# Walking through a minibinder for the Mrr restriction system protein

The target is the Mrr restriction system protein from Campylobacter hyointestinalis; the sequence shown may be only one of its domains.

Target sequence: MKWLYDKTPTNQNLVDDIQTPDENLEANIEEIHLEVKDEIISRILEREPRFFENLALELMKKIGYDVGGSSLTQNGADGGIDGIINEDLFGFSKIYIQAKRYDKGKIGRDALQAFAGALSNKPTTKGLFITTSTFTKEAIEFAKEHQNYSIVLIDKYRLTDLMLKYEVGVEVKEIKKIYKIDADFFEQEI

Starting binder, the first baseline: MSLESLSFRRLYRIYRRAQKLAEAEGLEFDSGELSLLSDGEFDFEDSPNAEFILEAVREDEAR

Folding the sequences together gives this model.
Amino acid sequence: MKWLYDKTPTNQNLVDDIQTPDENLEANIEEIHLEVKDEIISRILEREPRFFENLALELMKKIGYDVGGSSLTQNGADGGIDGIINEDLFGFSKIYIQAKRYDKGKIGRDALQAFAGALSNKPTTKGLFITTSTFTKEAIEFAKEHQNYSIVLIDKYRLTDLMLKYEVGVEVKEIKKIYKIDADFFEQEI
Amino acid sequence: MSLESLSFRRLYRIYRRAQKLAEAEGLEFDSGELSLLSDGEFDFEDSPNAEFILEAVREDEAR
Repeated sequence: MKWLYDKTPTNQNLVDDIQTPDENLEANIEEIHLEVKDEIISRILEREPRFFENLALELMKKIGYDVGGSSLTQNGADGGIDGIINEDLFGFSKIYIQAKRYDKGKIGRDALQAFAGALSNKPTTKGLFITTSTFTKEAIEFAKEHQNYSIVLIDKYRLTDLMLKYEVGVEVKEIKKIYKIDADFFEQEI
Repeated sequence: MSLESLSFRRLYRIYRRAQKLAEAEGLEFDSGELSLLSDGEFDFEDSPNAEFILEAVREDEAR
């Protein structure tokens, strides 16, 4: 009741409240894709962490950041860096990746500080931190305020958006054509 | 309403709707704001996108 009286409740409100068929179609597609995105996270969590590390590299390749190739690092030796992407053909510019497959809990500021520390010994300032979970407010603030490094954060919501957009872990089920009237055809002189 | 207690599906639906409302106004939504929503730490007083999130919540509650 609290907000309904702010709207003019007339016959016109029924028309204003009704979504068009096109708007309903878009909403239904989003609902289907929400279920796919939930399934993506569940399937990633069923796999070993190395699977997610490889997925992160494949995603970056599909987006177009893997011009000069990529590789996984050996665990532990690089202080939590899981992958390296060559941004250019010759590898003059690199992106360093940490991929955290997390079921519960959030990525805190300490994890980002550790990642930034691992970058301090590298020739570039570009880092990507990707997770199946979320970041705390403090972690997000740390990444925004860090002056010496460009650290991009990709949480589960951005991850699944990108996976659908670039068709990583998904495939086209069907393609439908939506037609409209060819007005010129019906107005033509015969 | 505690947004951090919602399922991934419901929270993401709210976010996607808010994102579309914001994009219609020429604003961009990033995933950082969705993480703050899920944590209950989103600044509704200071974010230019707060109105779109609140509208999307109202729409979701009306379903």

Every structure and binding outcome described here was computed by a structure prediction model; none was measured.

## Arg16Gln and Asp39Leu

This mutant changes two binder positions at once, Arg16 to Gln on the first helix and Asp39 to Leu on the second. It is a poorer predicted binder than the baseline, which stays as it was. In the baseline, Arg16 forms salt bridges with target Glu30 and Asp161, though it also lies near the like-charged Lys37, and Asp39 pairs with target Lys106. The mutant has no reliably predicted placement, so its new contacts are unknown. Both mutations remove a charge that has an opposite partner, which may explain the loss, but the pair cannot show which matters more.

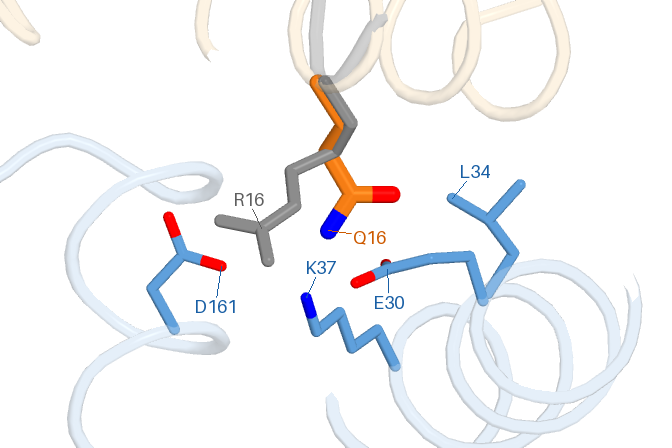
Arg16Gln laid onto the baseline's pose, with the old side chain in gray, the new one in orange and target residues Glu30, Leu34, Lys37 and Asp161 in blue. These views use one predicted model apiece and draw its polar contacts as dashes; the text goes by what most predictions agree on, which may be fewer bonds.

## Phe8Met

Here Phe8, on the binder's first helix, becomes Met. Predicted binding is reduced, and Phe8 stays. In the baseline its ring rests against target Tyr157. Met is also greasy and fairly large, but it has no ring, so a likely reason is the loss of an aromatic partner for Tyr157. The model does not settle on a dependable pose for the mutant.

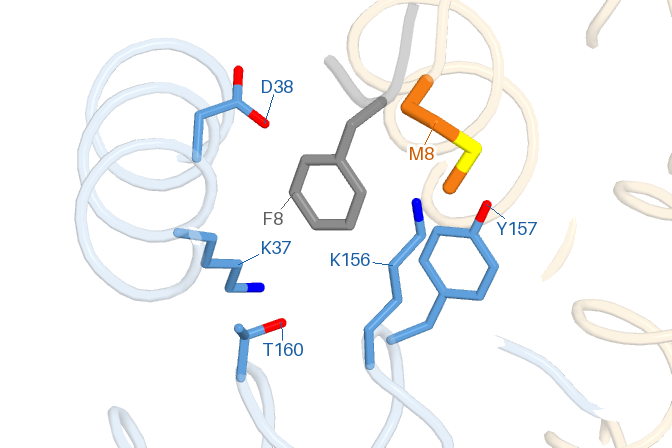
Phe8Met laid onto the baseline's pose, near target residues Lys37, Asp38, Lys156, Tyr157 and Thr160.

## Leu11Ile and Ser31Thr

Two mild mutations come together: Leu11 to Ile on the first helix and Ser31 to Thr on the second. The pair is expected to reduce affinity, so neither is carried forward. Leu11 has no steady contact with the target in the baseline, while Ser31 sits against target Arg158. With such small changes and no trustworthy pose for the mutant, the contacts do not explain the result, nor do they say which mutation is responsible.

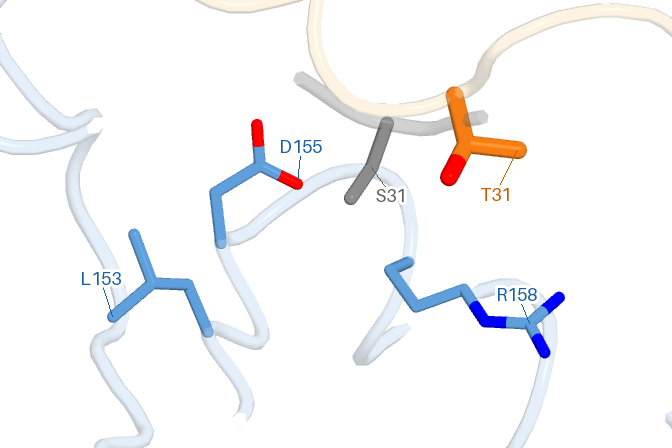
Ser31Thr laid onto the baseline's pose, near target residues Leu153, Asp155 and Arg158.

## Asp39Tyr

Asp39, on the second helix, is now replaced by Tyr alone. The mutant is predicted to bind less well than the baseline, and Asp39 is kept. The original side chain makes a salt bridge with target Lys106. Tyr is bulky and normally uncharged, so it cannot replace that pairing, which is a plausible cause of the drop. Where the ring would go is not predicted with confidence.

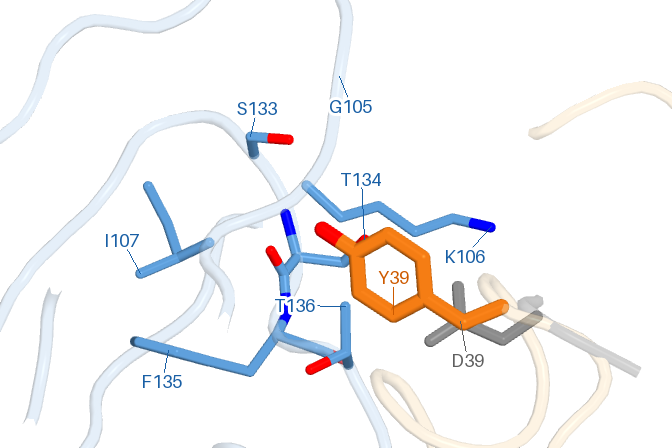
Asp39Tyr laid onto the baseline's pose, near target residues Gly105, Lys106, Ile107, Ser133, Thr134, Phe135 and Thr136.

## Phe8Val

Position 8 changes again, this time from Phe to Val. Predicted affinity decreases, and the baseline is unchanged. The residue at stake is the one that covers target Tyr157. Val is hydrophobic but much smaller than Phe and has no ring, so it probably offers Tyr157 too little surface. As with Met, the mutant's pose remains uncertain.

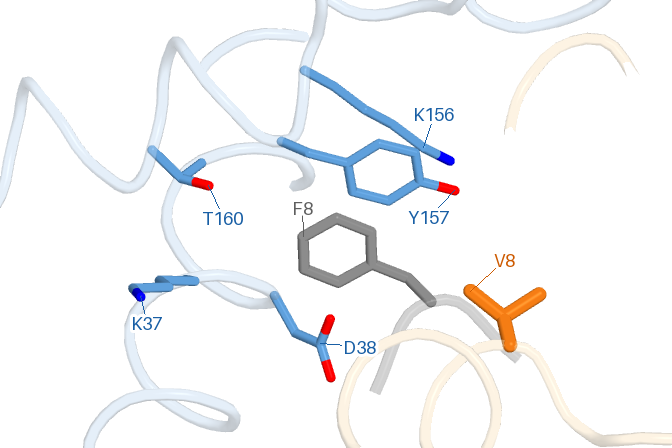
Phe8Val laid onto the baseline's pose, near target residues Lys37, Asp38, Lys156, Tyr157 and Thr160.

## Gly32Ala

Gly32, near the start of the binder's second helix, becomes Ala, a gain of one methyl group. The mutant is a poorer predicted binder, and Gly32 remains in the baseline. There it makes only a slight contact with target Ile140. No confident placement is available for the Ala version, and the known contacts give no clear reason for the loss.

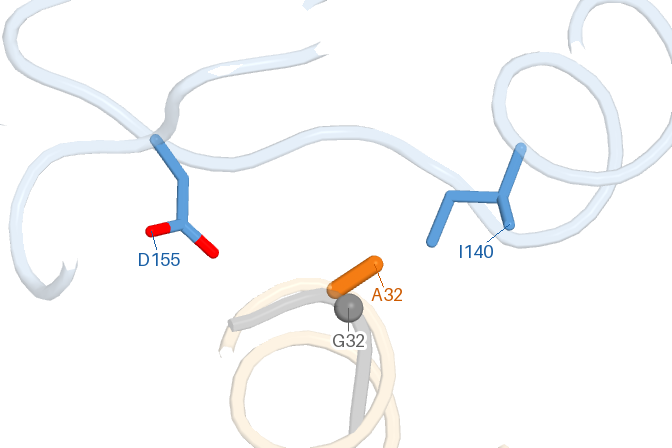
Gly32Ala, near target residues Ile140 and Asp155.

## Arg9Thr and Lys20His

Two basic residues of the first helix change together, Arg9 to Thr and Lys20 to His. Predicted binding is reduced, and both originals stay. Arg9 lies along target Leu34 and forms a salt bridge with target Glu35; Lys20 pairs with target Glu30. Thr is uncharged and His is mostly uncharged at neutral pH, so weaker attraction to these acids is a reasonable explanation. The mutant's own contacts are unresolved, and the two effects cannot be separated.

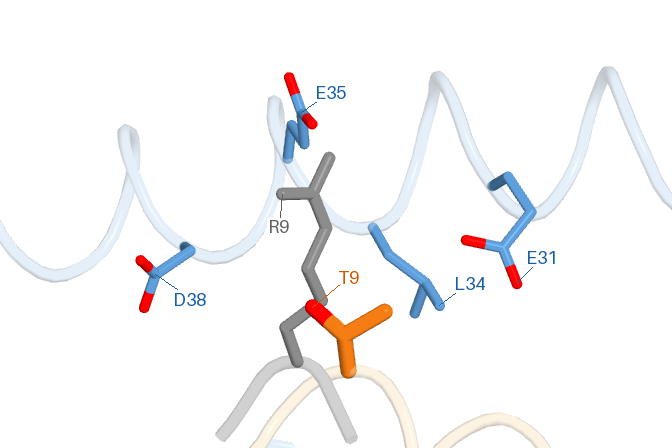
Arg9Thr, near target residues Glu31, Leu34, Glu35 and Asp38.

## Arg9Glu

Only Arg9 changes here, to Glu, which reverses its charge. The mutant is expected to bind more weakly than the baseline, so Arg9 is retained. The baseline's Arg9 faces target Glu35 as an opposite charge. Glu would bring a negative charge to an acidic patch, and repulsion is the likely problem. The prediction offers no firm pose in which to check this.

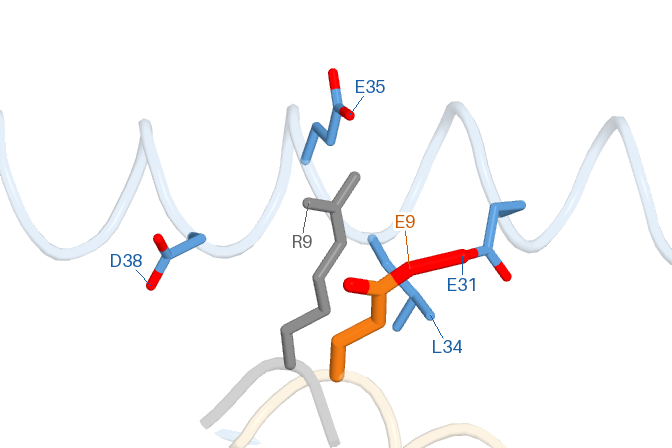
Arg9Glu, near target residues Glu31, Leu34, Glu35 and Asp38.

## Arg9His

Next, Arg9 becomes His. Predicted affinity decreases again, and the baseline keeps its Arg. His is shorter and mostly neutral at neutral pH, so it probably makes a weaker partner for target Glu35 than Arg does. How it would sit against Leu34 is not known, because the predicted pose is unreliable.

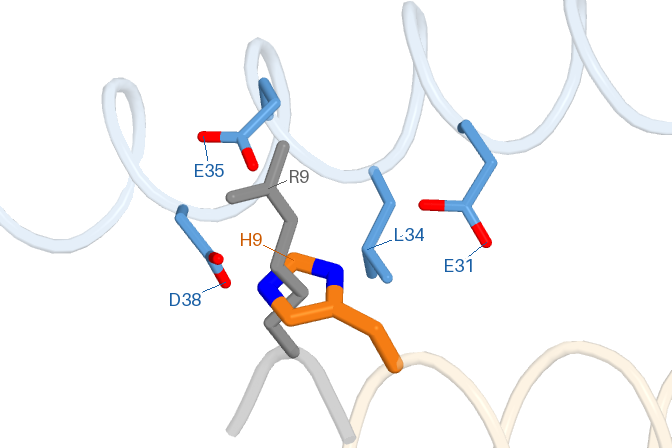
Arg9His, near target residues Glu31, Leu34, Glu35 and Asp38.

## Arg9Met and Lys20Glu

This mutant pairs Arg9 to Met with Lys20 to Glu, both on the first helix. It is predicted to be a worse binder than the baseline, and neither mutation is kept. Met could still offer a greasy surface to target Leu34, but not a positive charge to Glu35. Glu at position 20 replaces a salt bridge to target Glu30 with a like charge. Lost attraction probably contributes, although the share of each mutation is unknown and the mutant's pose is not settled.

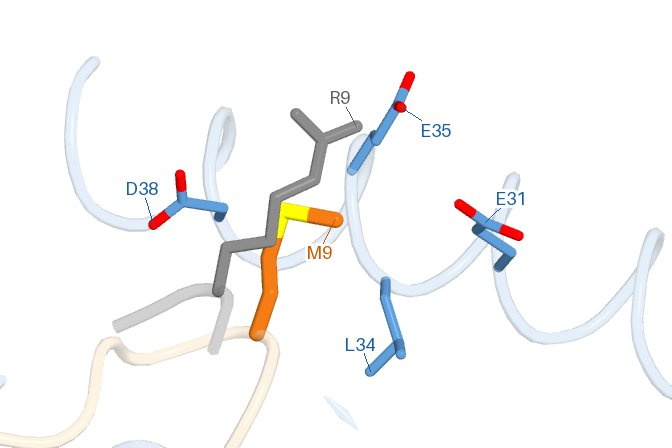
Arg9Met, near target residues Glu31, Leu34, Glu35 and Asp38.

## Glu41Asp

Glu41, in the loop after the second helix, becomes Asp. Predicted binding is reduced, and Glu41 stays. In the baseline it lies against target Lys137. Asp has the same charge on a shorter side chain, so reduced reach toward Lys137 is a possible cause. Without a dependable pose, that remains tentative.

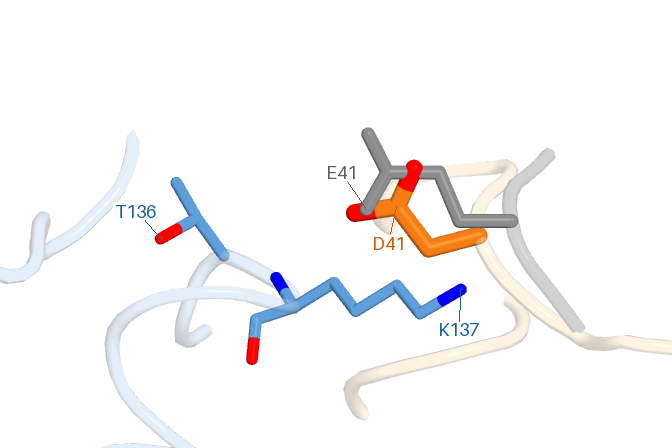
Glu41Asp laid onto the baseline's pose, near target residues Thr136 and Lys137.

## Ser31Tyr

Ser31, at the start of the second helix, changes to Tyr by itself. The mutant is a poorer predicted binder, and the baseline does not change. Ser31 is a small residue resting on target Arg158. Tyr is far larger, and this spot may not have room for it. The model gives no confident position for the new ring.

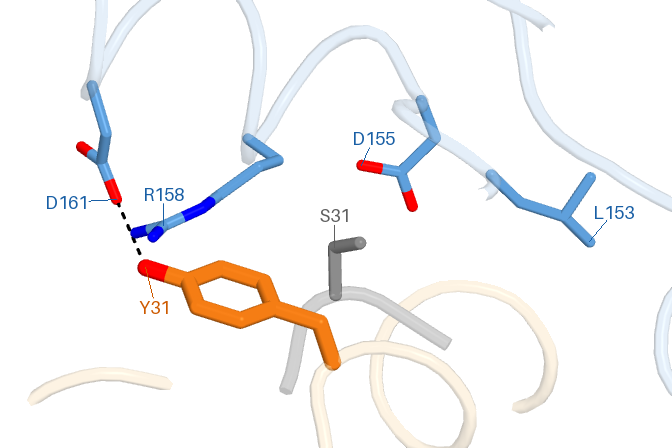
Ser31Tyr, near target residues Leu153, Asp155, Arg158 and Asp161.

## Gly32Asn

Position 32 changes again, now from Gly to Asn. Predicted binding is improved, and Asn32 becomes part of the new baseline. Where Gly32 only grazed target Ile140, Asn32 lies firmly against it, and the binder's overall pose shifts. The larger side chain's added contact may help, but Ala was also larger than Gly and did worse, so size alone is not the answer.

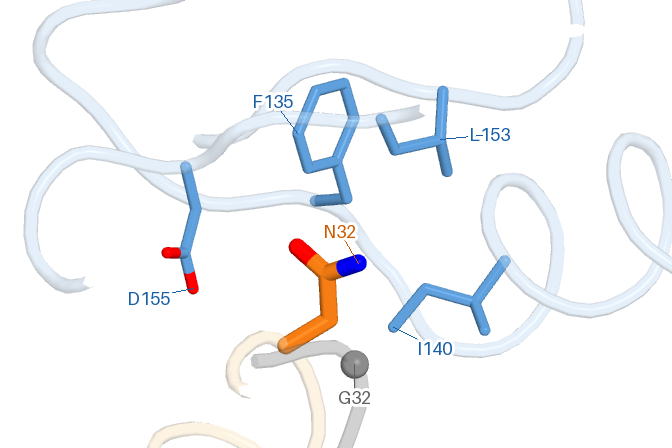
Gly32Asn, near target residues Phe135, Ile140, Leu153 and Asp155.

## Ser31Val

With Asn32 in place, Ser31 becomes Val. The mutant is predicted to bind far less well, and Ser31 is kept. In this baseline, Ser31 hydrogen bonds to target Asp155 and touches Arg158. Val's side chain cannot hydrogen bond, so the loss of that polar link is a likely contributor. No confident pose shows what Val does instead.

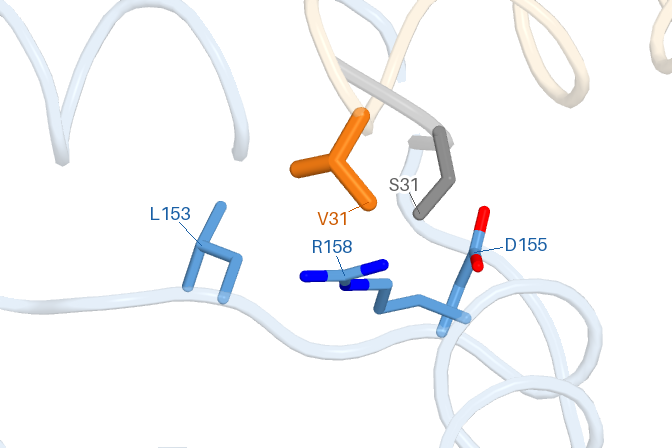
Ser31Val, near target residues Leu153, Asp155 and Arg158.

## Leu11Lys and Tyr12Leu

Two neighbors on the first helix change together, Leu11 to Lys and Tyr12 to Leu. The pair is expected to enhance affinity, and both mutations join the baseline. Leu11 had no steady contact, whereas Lys11 lies against target Tyr157. Tyr12 touched target Leu34 and hydrogen bonded to Lys37; Leu12 instead contacts Lys37, Asp38 and Tyr157. The pose shifts, and Phe8 gains contacts with Asp38, Ile41 and Lys156, while Arg16 loses its salt bridge with Asp161 but also its closeness to Lys37. Fuller packing around Tyr157 may explain the gain, but credit cannot be divided between the two mutations.

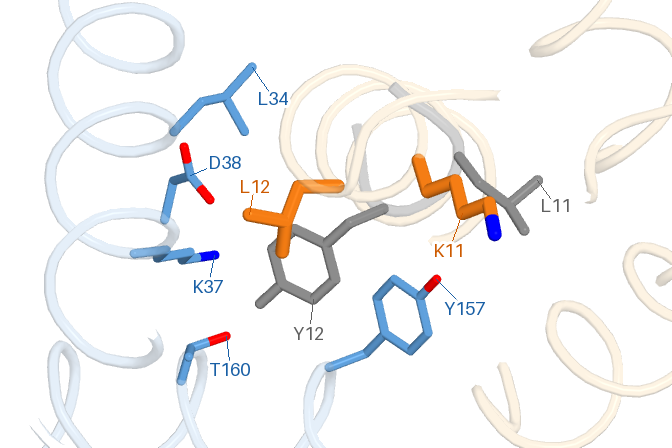
Leu11Lys and Tyr12Leu, with the old binder laid onto the new pose, near target residues Leu34, Lys37, Asp38, Tyr157 and Thr160.

## Leu34Phe

Leu34, on the binder's second helix, becomes Phe. The mutant is a far better predicted binder, and Phe34 is carried forward. Both the old and the new side chain pack on target Tyr157, but Phe brings an aromatic ring to an aromatic residue, which probably suits it better. Elsewhere, Asn32 gains a hydrogen bond to the backbone of target Leu153, Ser35 gains one to Asp155, and Arg9 now packs on Asp38. In exchange, Ser31 loses its contact with Tyr157 and Arg63 its salt bridge with Glu31.

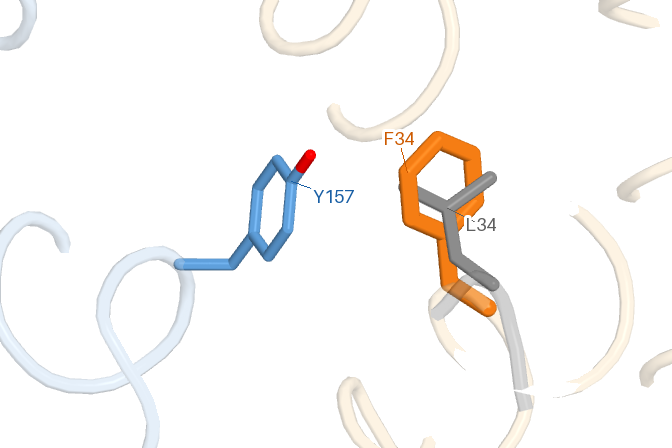
Leu34Phe, near target residue Tyr157.

## The final design

The last baseline is the best design overall, with a far stronger predicted affinity than the start. It carries Leu11Lys, Tyr12Leu, Gly32Asn and Leu34Phe.

Final binder: MSLESLSFRRKLRIYRRAQKLAEAEGLEFDSNEFSLLSDGEFDFEDSPNAEFILEAVREDEAR

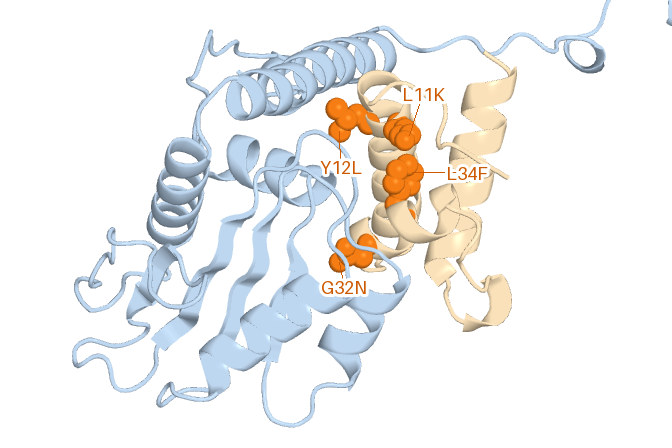
The whole final complex, with the target in pale blue, the binder in pale orange and the side chains that differ from the start as orange spheres.

## What this target wants from a binder

The predictions favor a binder that surrounds target Tyr157 with well-matched side chains. Position 8 favors Phe over Met or Val, and position 34 favors Phe over Leu. Lys11 and Leu12 also touch Tyr157, but they were tested only as a pair.

Around the target's acidic residues Glu30, Glu31 and Glu35, positive charge is favored. Arg9 outperforms both Glu and His in single mutants, and its Thr and Met versions also fall short, though each came with a change at Lys20. Arg16 probably belongs to the same pattern, but it was changed only alongside Asp39. The target's lysines call for the opposite: Asp39 facing Lys106 is favored over Tyr, and Glu41 beside Lys137 over the shorter Asp.

The start of the second helix is more particular. Position 31 favors small, polar Ser over Val or Tyr; Thr also did worse, but only together with Leu11Ile. Position 32 favors Asn over Gly or Ala. The things to avoid, then, are acidic side chains facing the target's glutamates, lost charges opposite its lysines, non-aromatic substitutes at position 8, and bulky or purely greasy side chains at position 31.